Reading a nanobody interface on a HEPN domain-containing protein

The surface this nanobody covers on its target, a HEPN domain-containing protein, joins the extended start of the chain to a largely helical patch with exposed leucine and isoleucine side chains.

Target: MRTRDVDIHKAVDYLKRAEECKNAMYRSCDEREWNASVINAVHCAIAAADAFCIWKLGIRHAGERHEDAVRLFSQTAPEDDSIRKASKHLMELLNIKSESEYGENLMKEKNAILATKHAERLFDFVQNKILK

Starting nanobody: QVQLVESGGGLVRTGGSLRLSCAASGSISSDYVAKWYRQAPGLQREWIATIGTKGRPNYASSVEGRFTGSRENEETVYLYLNNLEPEDTAVYYCEVFDVETLEHYWGQGTQVTVSS

Predicted complex (target, then binder):
């Protein structure tokens, strides 16, 4: 799969980007802007996953395939049982990204609530590992 | 199947230097991440260095400025240990993560002992 080397010190910058996307996700959800909320949830997840890959491996995914991004993320800490659950949150959000880019329907409240839960849980996993 | 072998450990005095090497006995892809760890008796394994797929090095703060990691060819990874202190006494391990196969490989470790 295609990757890029990144200074491990930059992991916190990617985490900051993820946090800003998370905050925008909440504001959009509060304003009942379901499409914007889902978009920001996906951006939060991508930035959080990149932060963790950089933190653990000094690399990030740079290819086109979402499945490869999740496979890389899941291998950052294979000894950590909680990585499996975090990887599932990432997969769910990347599948939503594909649907939102190629689907013909607007996102609804149910989609935004689900995306928010996945993004929160993934972000919290990553933040706790990097900042603890 | 790939096996990693660390070498270059030994006994040195405080202030001394060693070069550790980690060699693969089989084929690994050209796209791999190399990592160095150490474990002193009774302590948890400590991450000390990561060398990215393009050779970009990253170090733990405890060793930055004293240790240098490099990839000098596609099959061998080095860790240069300088200004060694008794606290650096540990078994040193290399790990390779092959980005193409998503396989993690570990070596058996090499002992580094730093005397006063």
């Amino acid at each position: 799969m295609r990757t890029r080397d990144v200074d491990i010190h930059k992991a916190v910058d990617y985490l900051k980007r993820a946090e800003e996307c998370k905050n925008a996700m909440y504001r959009s959800c509060d304003e009942r802007e379901w499409n914007a909320s889902v978009i920001n949830a996906v951006h939060c997840a991508i930035a959080a996953a990149d932060a963790f890959c950089i933190w653990k491996l000094g690399i990030r995914h740079a290819g086109e395939r979402h499945e490869d991004a999740v496979r890389l993320f899941s291998q950052t800490a294979p000894e950590d049982d909680s990585i499996r659950k975090a990887s599932k949150h990432l997969m769910e959000l990347l599948n939503i990204k594909s649907e939102s880019e190629y689907g013909e329907n607007l996102m609804k409240e149910k989609n935004a609530i689900l995306a928010t839960k996945h993004a929160e849980r993934l972000f919290d996993f990553v933040q706790n590992k990097i900042l603890k | 199947q790939v096996q990693l072998v660390e070498s270059g450990g030994g006994l040195v005095r405080t202030g001394g230097s060693l070069r550790l090497s980690c060699a693969a006995s089989g084929s690994i892809s050209s796209d791999y991440v190399a990592k160095w760890y150490r474990q002193a008796p009774g302590l948890q394994r400590e991450w000390i260095a990561t060398i990215g797929t393009k050779g970009r090095p990253n170090y733990a703060s405890s060793v930055e400025g004293r240790f240098t990691g490099s990839r000098e060819n596609e099959e061998t990874v080095y860790l240069y240990l300088n200004n060694l202190e008794p606290e650096d006494t540990a078994v040193y391990y290399c790990e390779v993560f092959d980005v193409e196969t998503l396989e993690h490989y570990w070596g058996q470790g090499t002992q580094v002992t730093v005397s006063s």

All structures here are computed, and each mutation's effect is inferred from the modelled interface rather than measured. Numbering runs sequentially along each chain, not by an antibody scheme.

At the start, the nanobody's CDR2 loop lies along target residues Asp5 to Ile8, CDR1 meets target Lys56 and Ile59, and CDR3 reaches target Met1, Leu57 and the stretch from Arg71 to Pro78. Each variant is made from, and compared with, the best design so far, called the baseline. Mutations are always in the nanobody.

Variant 1. What happens with proline in place of Thr53 in CDR2? Prediction: the mutation is damaging. Threonine hydrogen-bonds to target Asp5 through both backbone and side chain. Proline, which has no hydroxyl or backbone NH, rests against target Ile59 instead, and the nanobody adopts a different pose. The lost bonds may explain the cost, and the baseline stands.

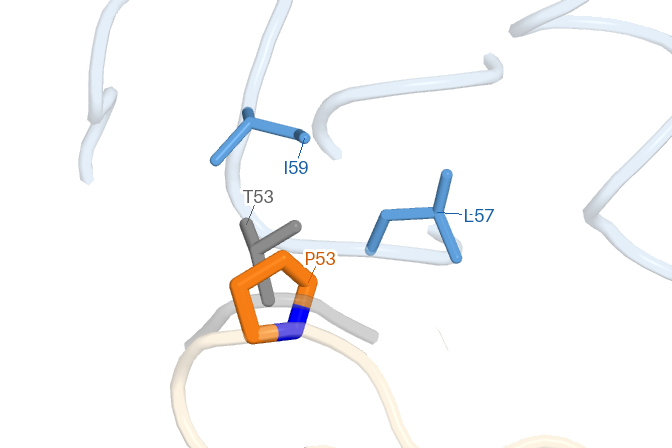
Proline (orange) in place of Thr53 (gray), with target Leu57 and Ile59 (blue). Each close-up shows one of several predicted models, with close polar atoms joined by dashes; the discussion ignores those that don't recur across predictions.

Variant 2. What about asparagine in place of Asp31 in CDR1, with serines in place of Lys54 and Asn58 in CDR2? Prediction: the combination is advantageous. Ser54 keeps the backbone bond to target Asp5 and replaces lysine's packing with a side-chain hydrogen bond, a natural pairing of hydroxyl and carboxylate. Ser58 gives up asparagine's bond and packing at target Ile8, while Asn31 only grazes target Met1. Nanobody Tyr59 gains a backbone bond to target His9, and nanobody Arg56 leaves Asp5. No single mutation can take the credit, and all three enter the baseline.

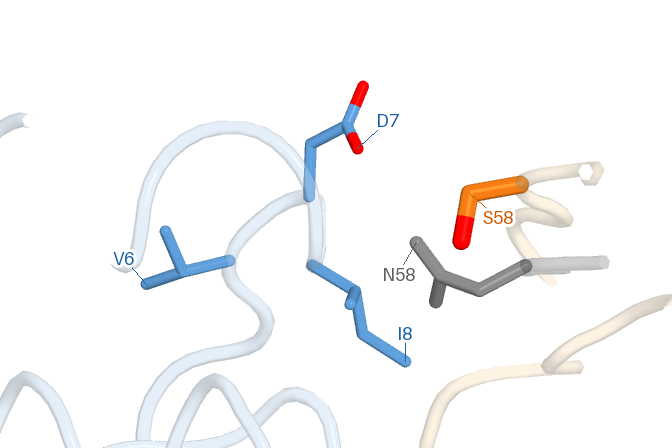
Serine in place of Asn58, with target Val6, Asp7 and Ile8.

Variant 3. How does the design fare with alanine in place of Ser54, leucine in place of Tyr59 and, in CDR3, tyrosine in place of Phe97? Prediction: together they are damaging, and none is kept. Alanine lacks the hydroxyl that bonded to target Asp5, while Leu59 preserves the backbone bond to target His9. Phenylalanine lay against target Leu57, Leu72 and Gln75, but the more polar tyrosine keeps only Leu57. These losses appear to outweigh new bonds elsewhere to target Met1 and Thr3.

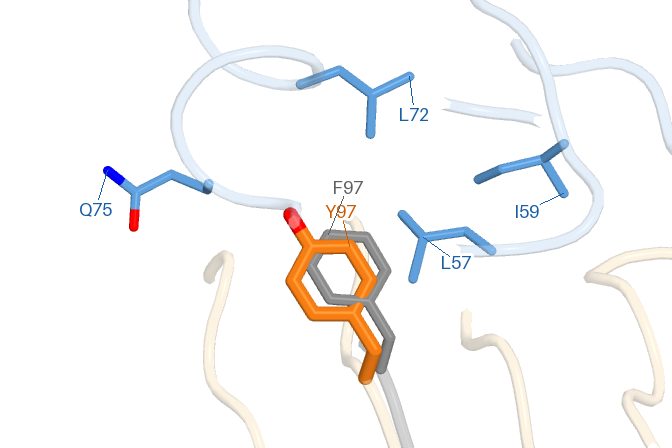
Tyrosine in place of Phe97, with target Leu57, Ile59, Leu72 and Gln75.

Variant 4. What does isoleucine do in place of Val33 in CDR1? Prediction: it is severely damaging, so valine stays. Both side chains sit against target Ile59, and the contacts do not explain the difference. There may be little room for an extra carbon.

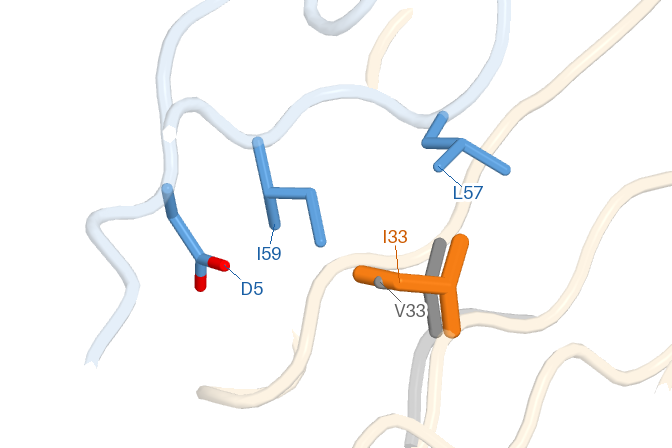
Isoleucine in place of Val33, with target Asp5, Leu57 and Ile59.

Variant 5. What follows from valine in place of Thr53, glutamine in place of Ser58 and phenylalanine in place of His104 in CDR3? Prediction: the set is damaging and is dropped. Valine cannot make threonine's side-chain bond to target Asp5. Phe104 touches target Leu57 and Pro78 but loses histidine's bond to the backbone of target Gln75. Gln58 adds bonds to the backbone of target Val6 and Ile8, yet nanobody Thr50 and Tyr59 lose their contacts nearby. The gains seem too small to repay the losses.

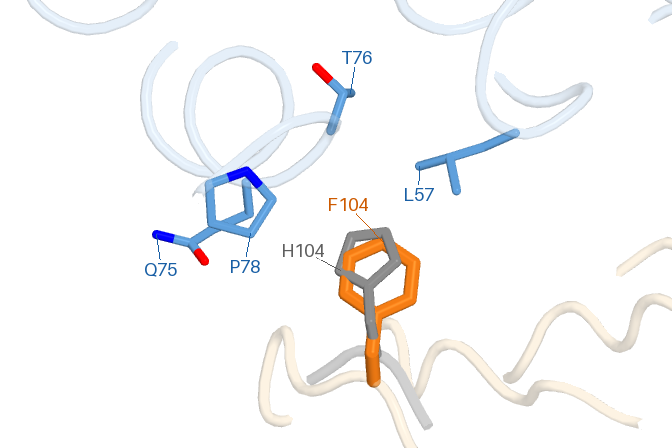
Phenylalanine in place of His104, with target Leu57, Gln75, Thr76 and Pro78.

Variant 6. What of glutamine in place of Gly52 in CDR2, with isoleucines in place of Phe97 and Val99 in CDR3? Prediction: the effect is severely damaging, leaving the baseline unchanged. No reliable pose emerges, so new contacts cannot be read. Glutamine might crowd target Asp5, which glycine only brushed, and isoleucine might fail to fill the space left by the Phe97 ring.

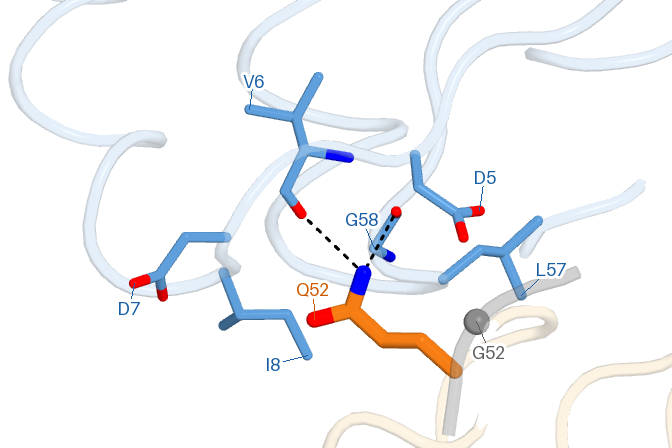
Glutamine in place of Gly52, with target Asp5 to Ile8, Leu57 and Gly58.

Variant 7. How does asparagine fare in place of Arg56 in CDR2? Prediction: this mutation is advantageous and joins the baseline. Arginine had no stable contact in the previous baseline, whereas asparagine lies against target Asp5 and bonds to it through backbone and side chain. A short amide may suit this spot better than a long, flexible cation. Nanobody Ser54 gives up its side-chain bond to Asp5, Val33 gains target Leu57, and Asn31 and Val99 engage target Met1 as Leu102 releases it.

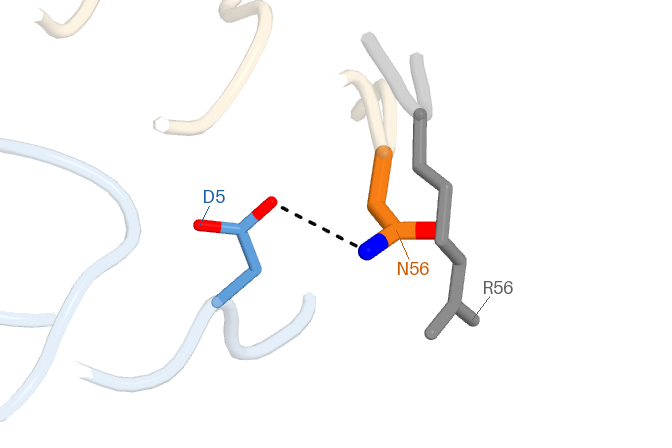
Asparagine in place of Arg56, with target Asp5.

Variant 8. What happens with threonine in place of Ser54 and arginine in place of Phe97? Prediction: the pair is severely damaging and is discarded. The nanobody can no longer be placed with confidence. Threonine is a modest change beside target Asp5, so the likelier cause is a charge facing hydrophobic target Leu57 and Leu72, though neither mutation is tested alone.

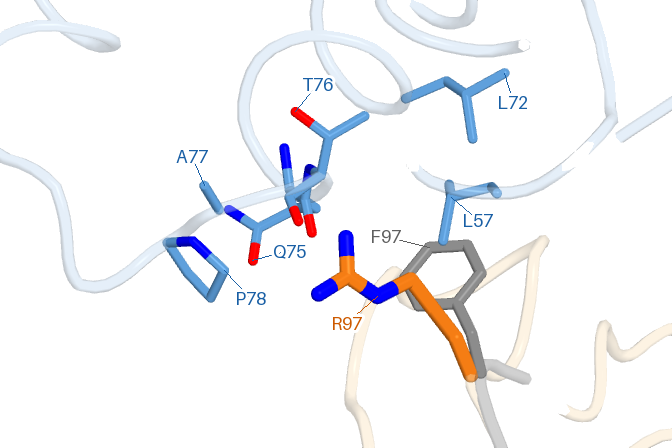
Arginine in place of Phe97, with target Leu57, Leu72 and Gln75 to Pro78.

Variant 9. What about valine in place of Asn31 and glycine in place of Lys35, both in CDR1? Prediction: this is damaging, and the baseline holds. The old side chains bonded to the target backbone at Met1 and Lys56 respectively, and neither replacement makes a lasting contact. Nanobody Asn56 also loses its bonds to target Asp5. A restored Ser54 bond and extra packing on target His9 and Ile59 apparently cannot compensate.

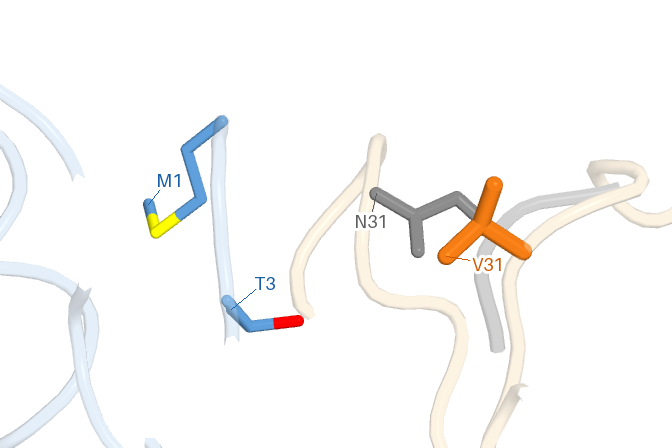
Valine in place of Asn31, with target Met1 and Thr3.

Variant 10. What comes of proline in place of Thr53 with arginine in place of Ser54? Prediction: the two are severely damaging and are not kept. Proline trades hydrogen bonds to target Thr3 and Asp5 for packing against target Leu57 and Ile59. Arg54 forms a salt bridge with Asp5 but loses the backbone bond, and the pose changes. Charge pairing seems a poor substitute here for the loop's hydrogen bonds.

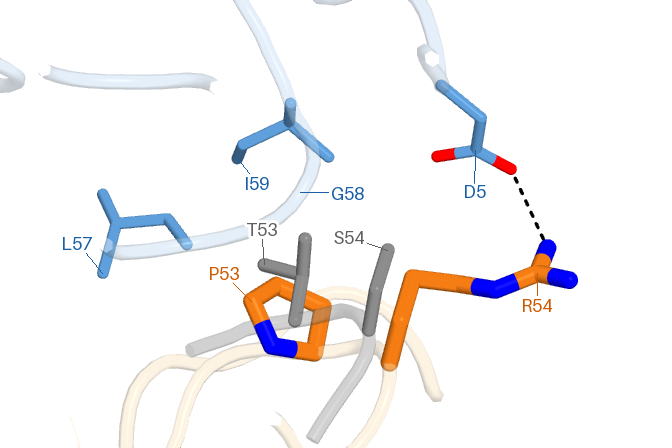
Proline in place of Thr53 and arginine in place of Ser54, with target Asp5 and Leu57 to Ile59.

Variant 11. What comes of proline in place of Thr53 with methionine in place of Asn56? Prediction: the pairing is advantageous and becomes the baseline. Proline again exchanges its position's hydrogen bonds for contact with target Ile59, but now the pose holds. Methionine loses asparagine's side-chain bond, keeps the backbone bond to target Asp5, and stretches along target Asp5, Val6 and Asp7. Since proline features in two damaging variants, its value probably depends on its neighbors, with methionine perhaps steadying the loop.

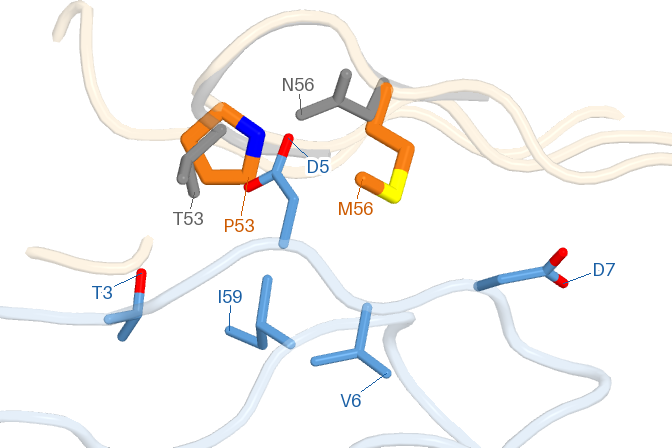
Methionine in place of Asn56 and proline in place of Thr53, with target Thr3, Asp5 to Asp7 and Ile59.

Variant 12. How does the design respond to aspartate in place of Ser54, tyrosine in place of Gly55 and arginine in place of Phe97? Prediction: the result is severely damaging, and nothing carries forward. Ser54 and Gly55 both bonded to target Asp5, but the variant has no dependable pose. Aspartate could repel Asp5, tyrosine could strain the turn, and arginine again replaces the ring that covered the target's leucines.

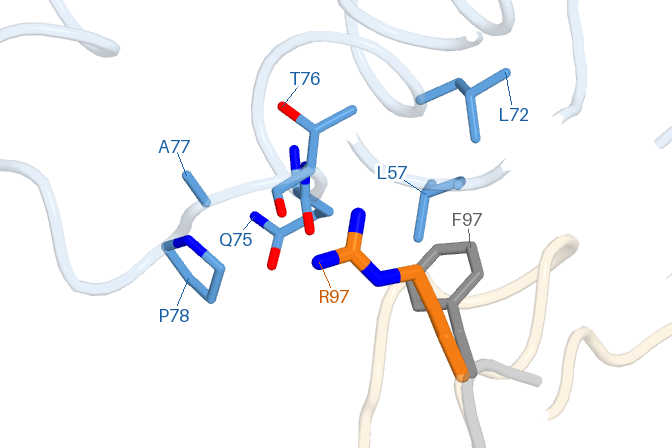
Arginine in place of Phe97, with target Leu57, Leu72, Gln75 and Pro78.

Variant 13. What does arginine do in place of Val99? Prediction: it is severely damaging, so valine remains. Valine rested against target Met1, and with arginine no pose is trustworthy. This single mutation suggests that a long, charged side chain fits poorly where a compact, nonpolar one sat.

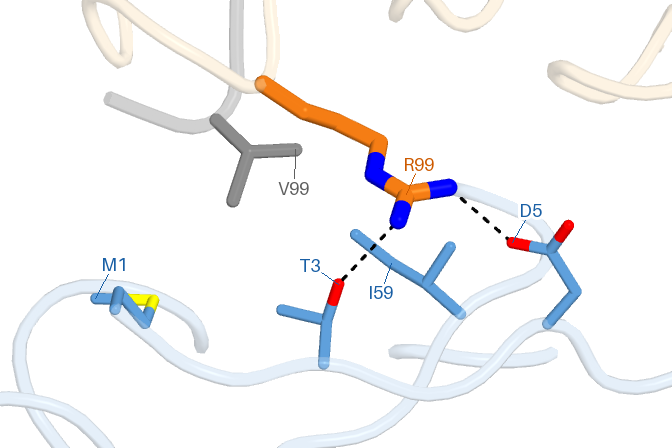
Arginine in place of Val99, with target Met1, Thr3, Asp5 and Ile59.

Variant 14. What about tryptophan in place of Pro53? Prediction: the swap is severely damaging, and proline stays. Tryptophan leaves target Ile59 and gains hydrogen bonds to target Thr3 and Asp5. However, nanobody Gly55 and Met56 lose their backbone bonds to Asp5, and Val33 loses target Leu57. The bulky ring seems to win its contacts at its neighbors' expense.

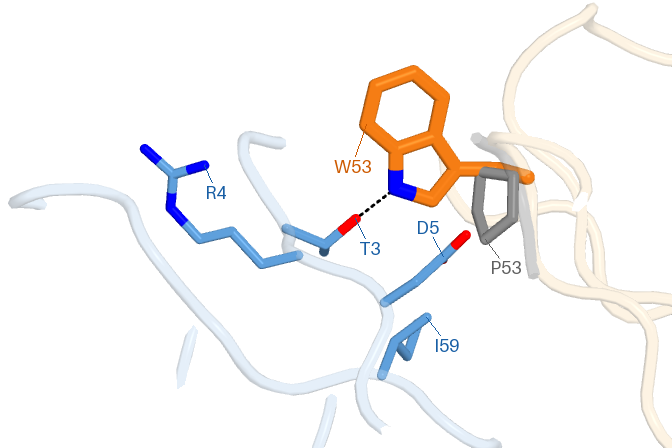
Tryptophan in place of Pro53, with target Thr3, Arg4, Asp5 and Ile59.

Variant 15. What follows from aspartate in place of Asn31, arginine in place of Met56 and isoleucine in place of Val99? Prediction: this trio is severely damaging and is set aside. Asn31 and Val99 both met target Met1, while Met56 covered target Asp5 to Asp7. With no credible new pose, the cause is uncertain. Two mutations restore starting residues, which may no longer suit the altered loops, and Ile99 also appears in variant 6.

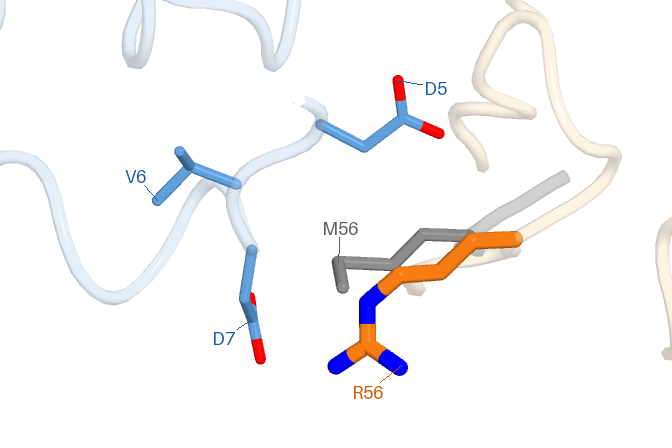
Arginine in place of Met56, with target Asp5, Val6 and Asp7.

Variant 16. What happens with tryptophan in place of Met56, histidine in place of Ser58 and glutamine in place of His104? Prediction: they are severely damaging, and the baseline is retained. The pose shifts, taking Trp56 from target Asp5 to Ile8. Ser58 had bonded to target Asp7 and Ile8, but His58 meets target Trp55 and Lys56 instead. Gln104 loses target Gln75 and Pro78 and merely skims Arg71, and CDR1's contacts rearrange. The larger CDR2 side chains may push the interface out of register.

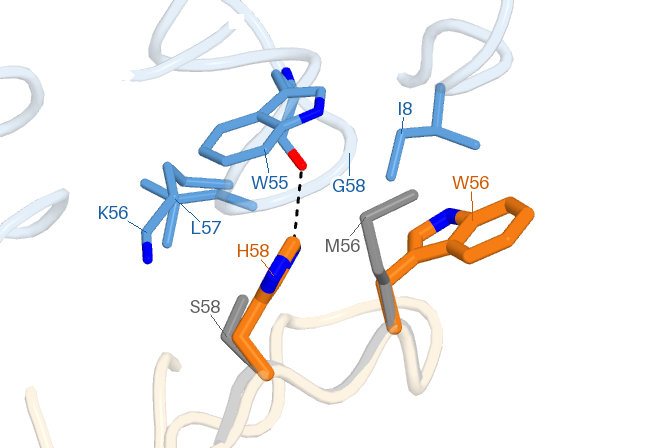
Histidine in place of Ser58 and tryptophan in place of Met56, with target Ile8 and Trp55 to Gly58.

The best design is variant 11, whose modelled interface is confident and is predicted to be far better than the starting one. It carries Asn31, Pro53, Ser54, Met56 and Ser58.

Final nanobody: QVQLVESGGGLVRTGGSLRLSCAASGSISSNYVAKWYRQAPGLQREWIATIGPSGMPSYASSVEGRFTGSRENEETVYLYLNNLEPEDTAVYYCEVFDVETLEHYWGQGTQVTVSS

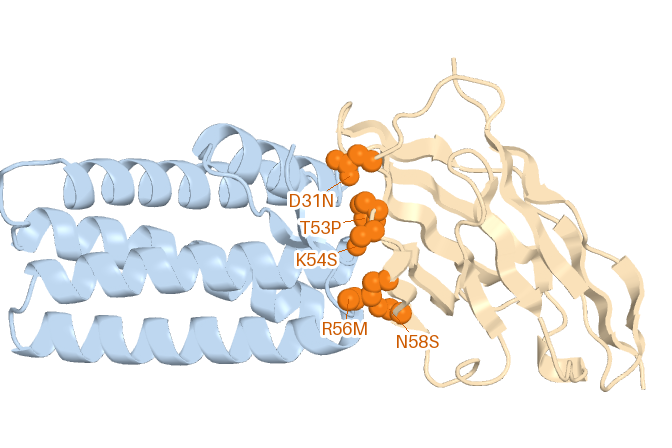
The final complex, with the target pale blue, the nanobody pale orange and side chains that differ from the start as orange spheres.

The predictions favor a CDR2 loop that holds target Asp5 through the backbone of nanobody positions 54 to 56. Serine suits position 54, glycine remains at 55, and methionine at 56 lies along the target chain. In that setting, proline at 53 can cover target Ile59. Further along, nanobody Ser58 bonds to target Asp7 and Ile8, while Trp47 and Thr50 flank that isoleucine.

Elsewhere, the favored design keeps phenylalanine at 97 over target Leu57 and Leu72, and compact valines at 33 and 99. Its polar Asn31, Lys35 and His104 bond to the target backbone at Met1, Lys56 and Gln75. Single mutations argue against isoleucine at 33, tryptophan at 53 and arginine at 99. Combined mutations argue, less directly, against charge at 54 or 97, bulky rings at 55, 56 and 58, and nonpolar replacements for the side chains that bond to the target's backbone.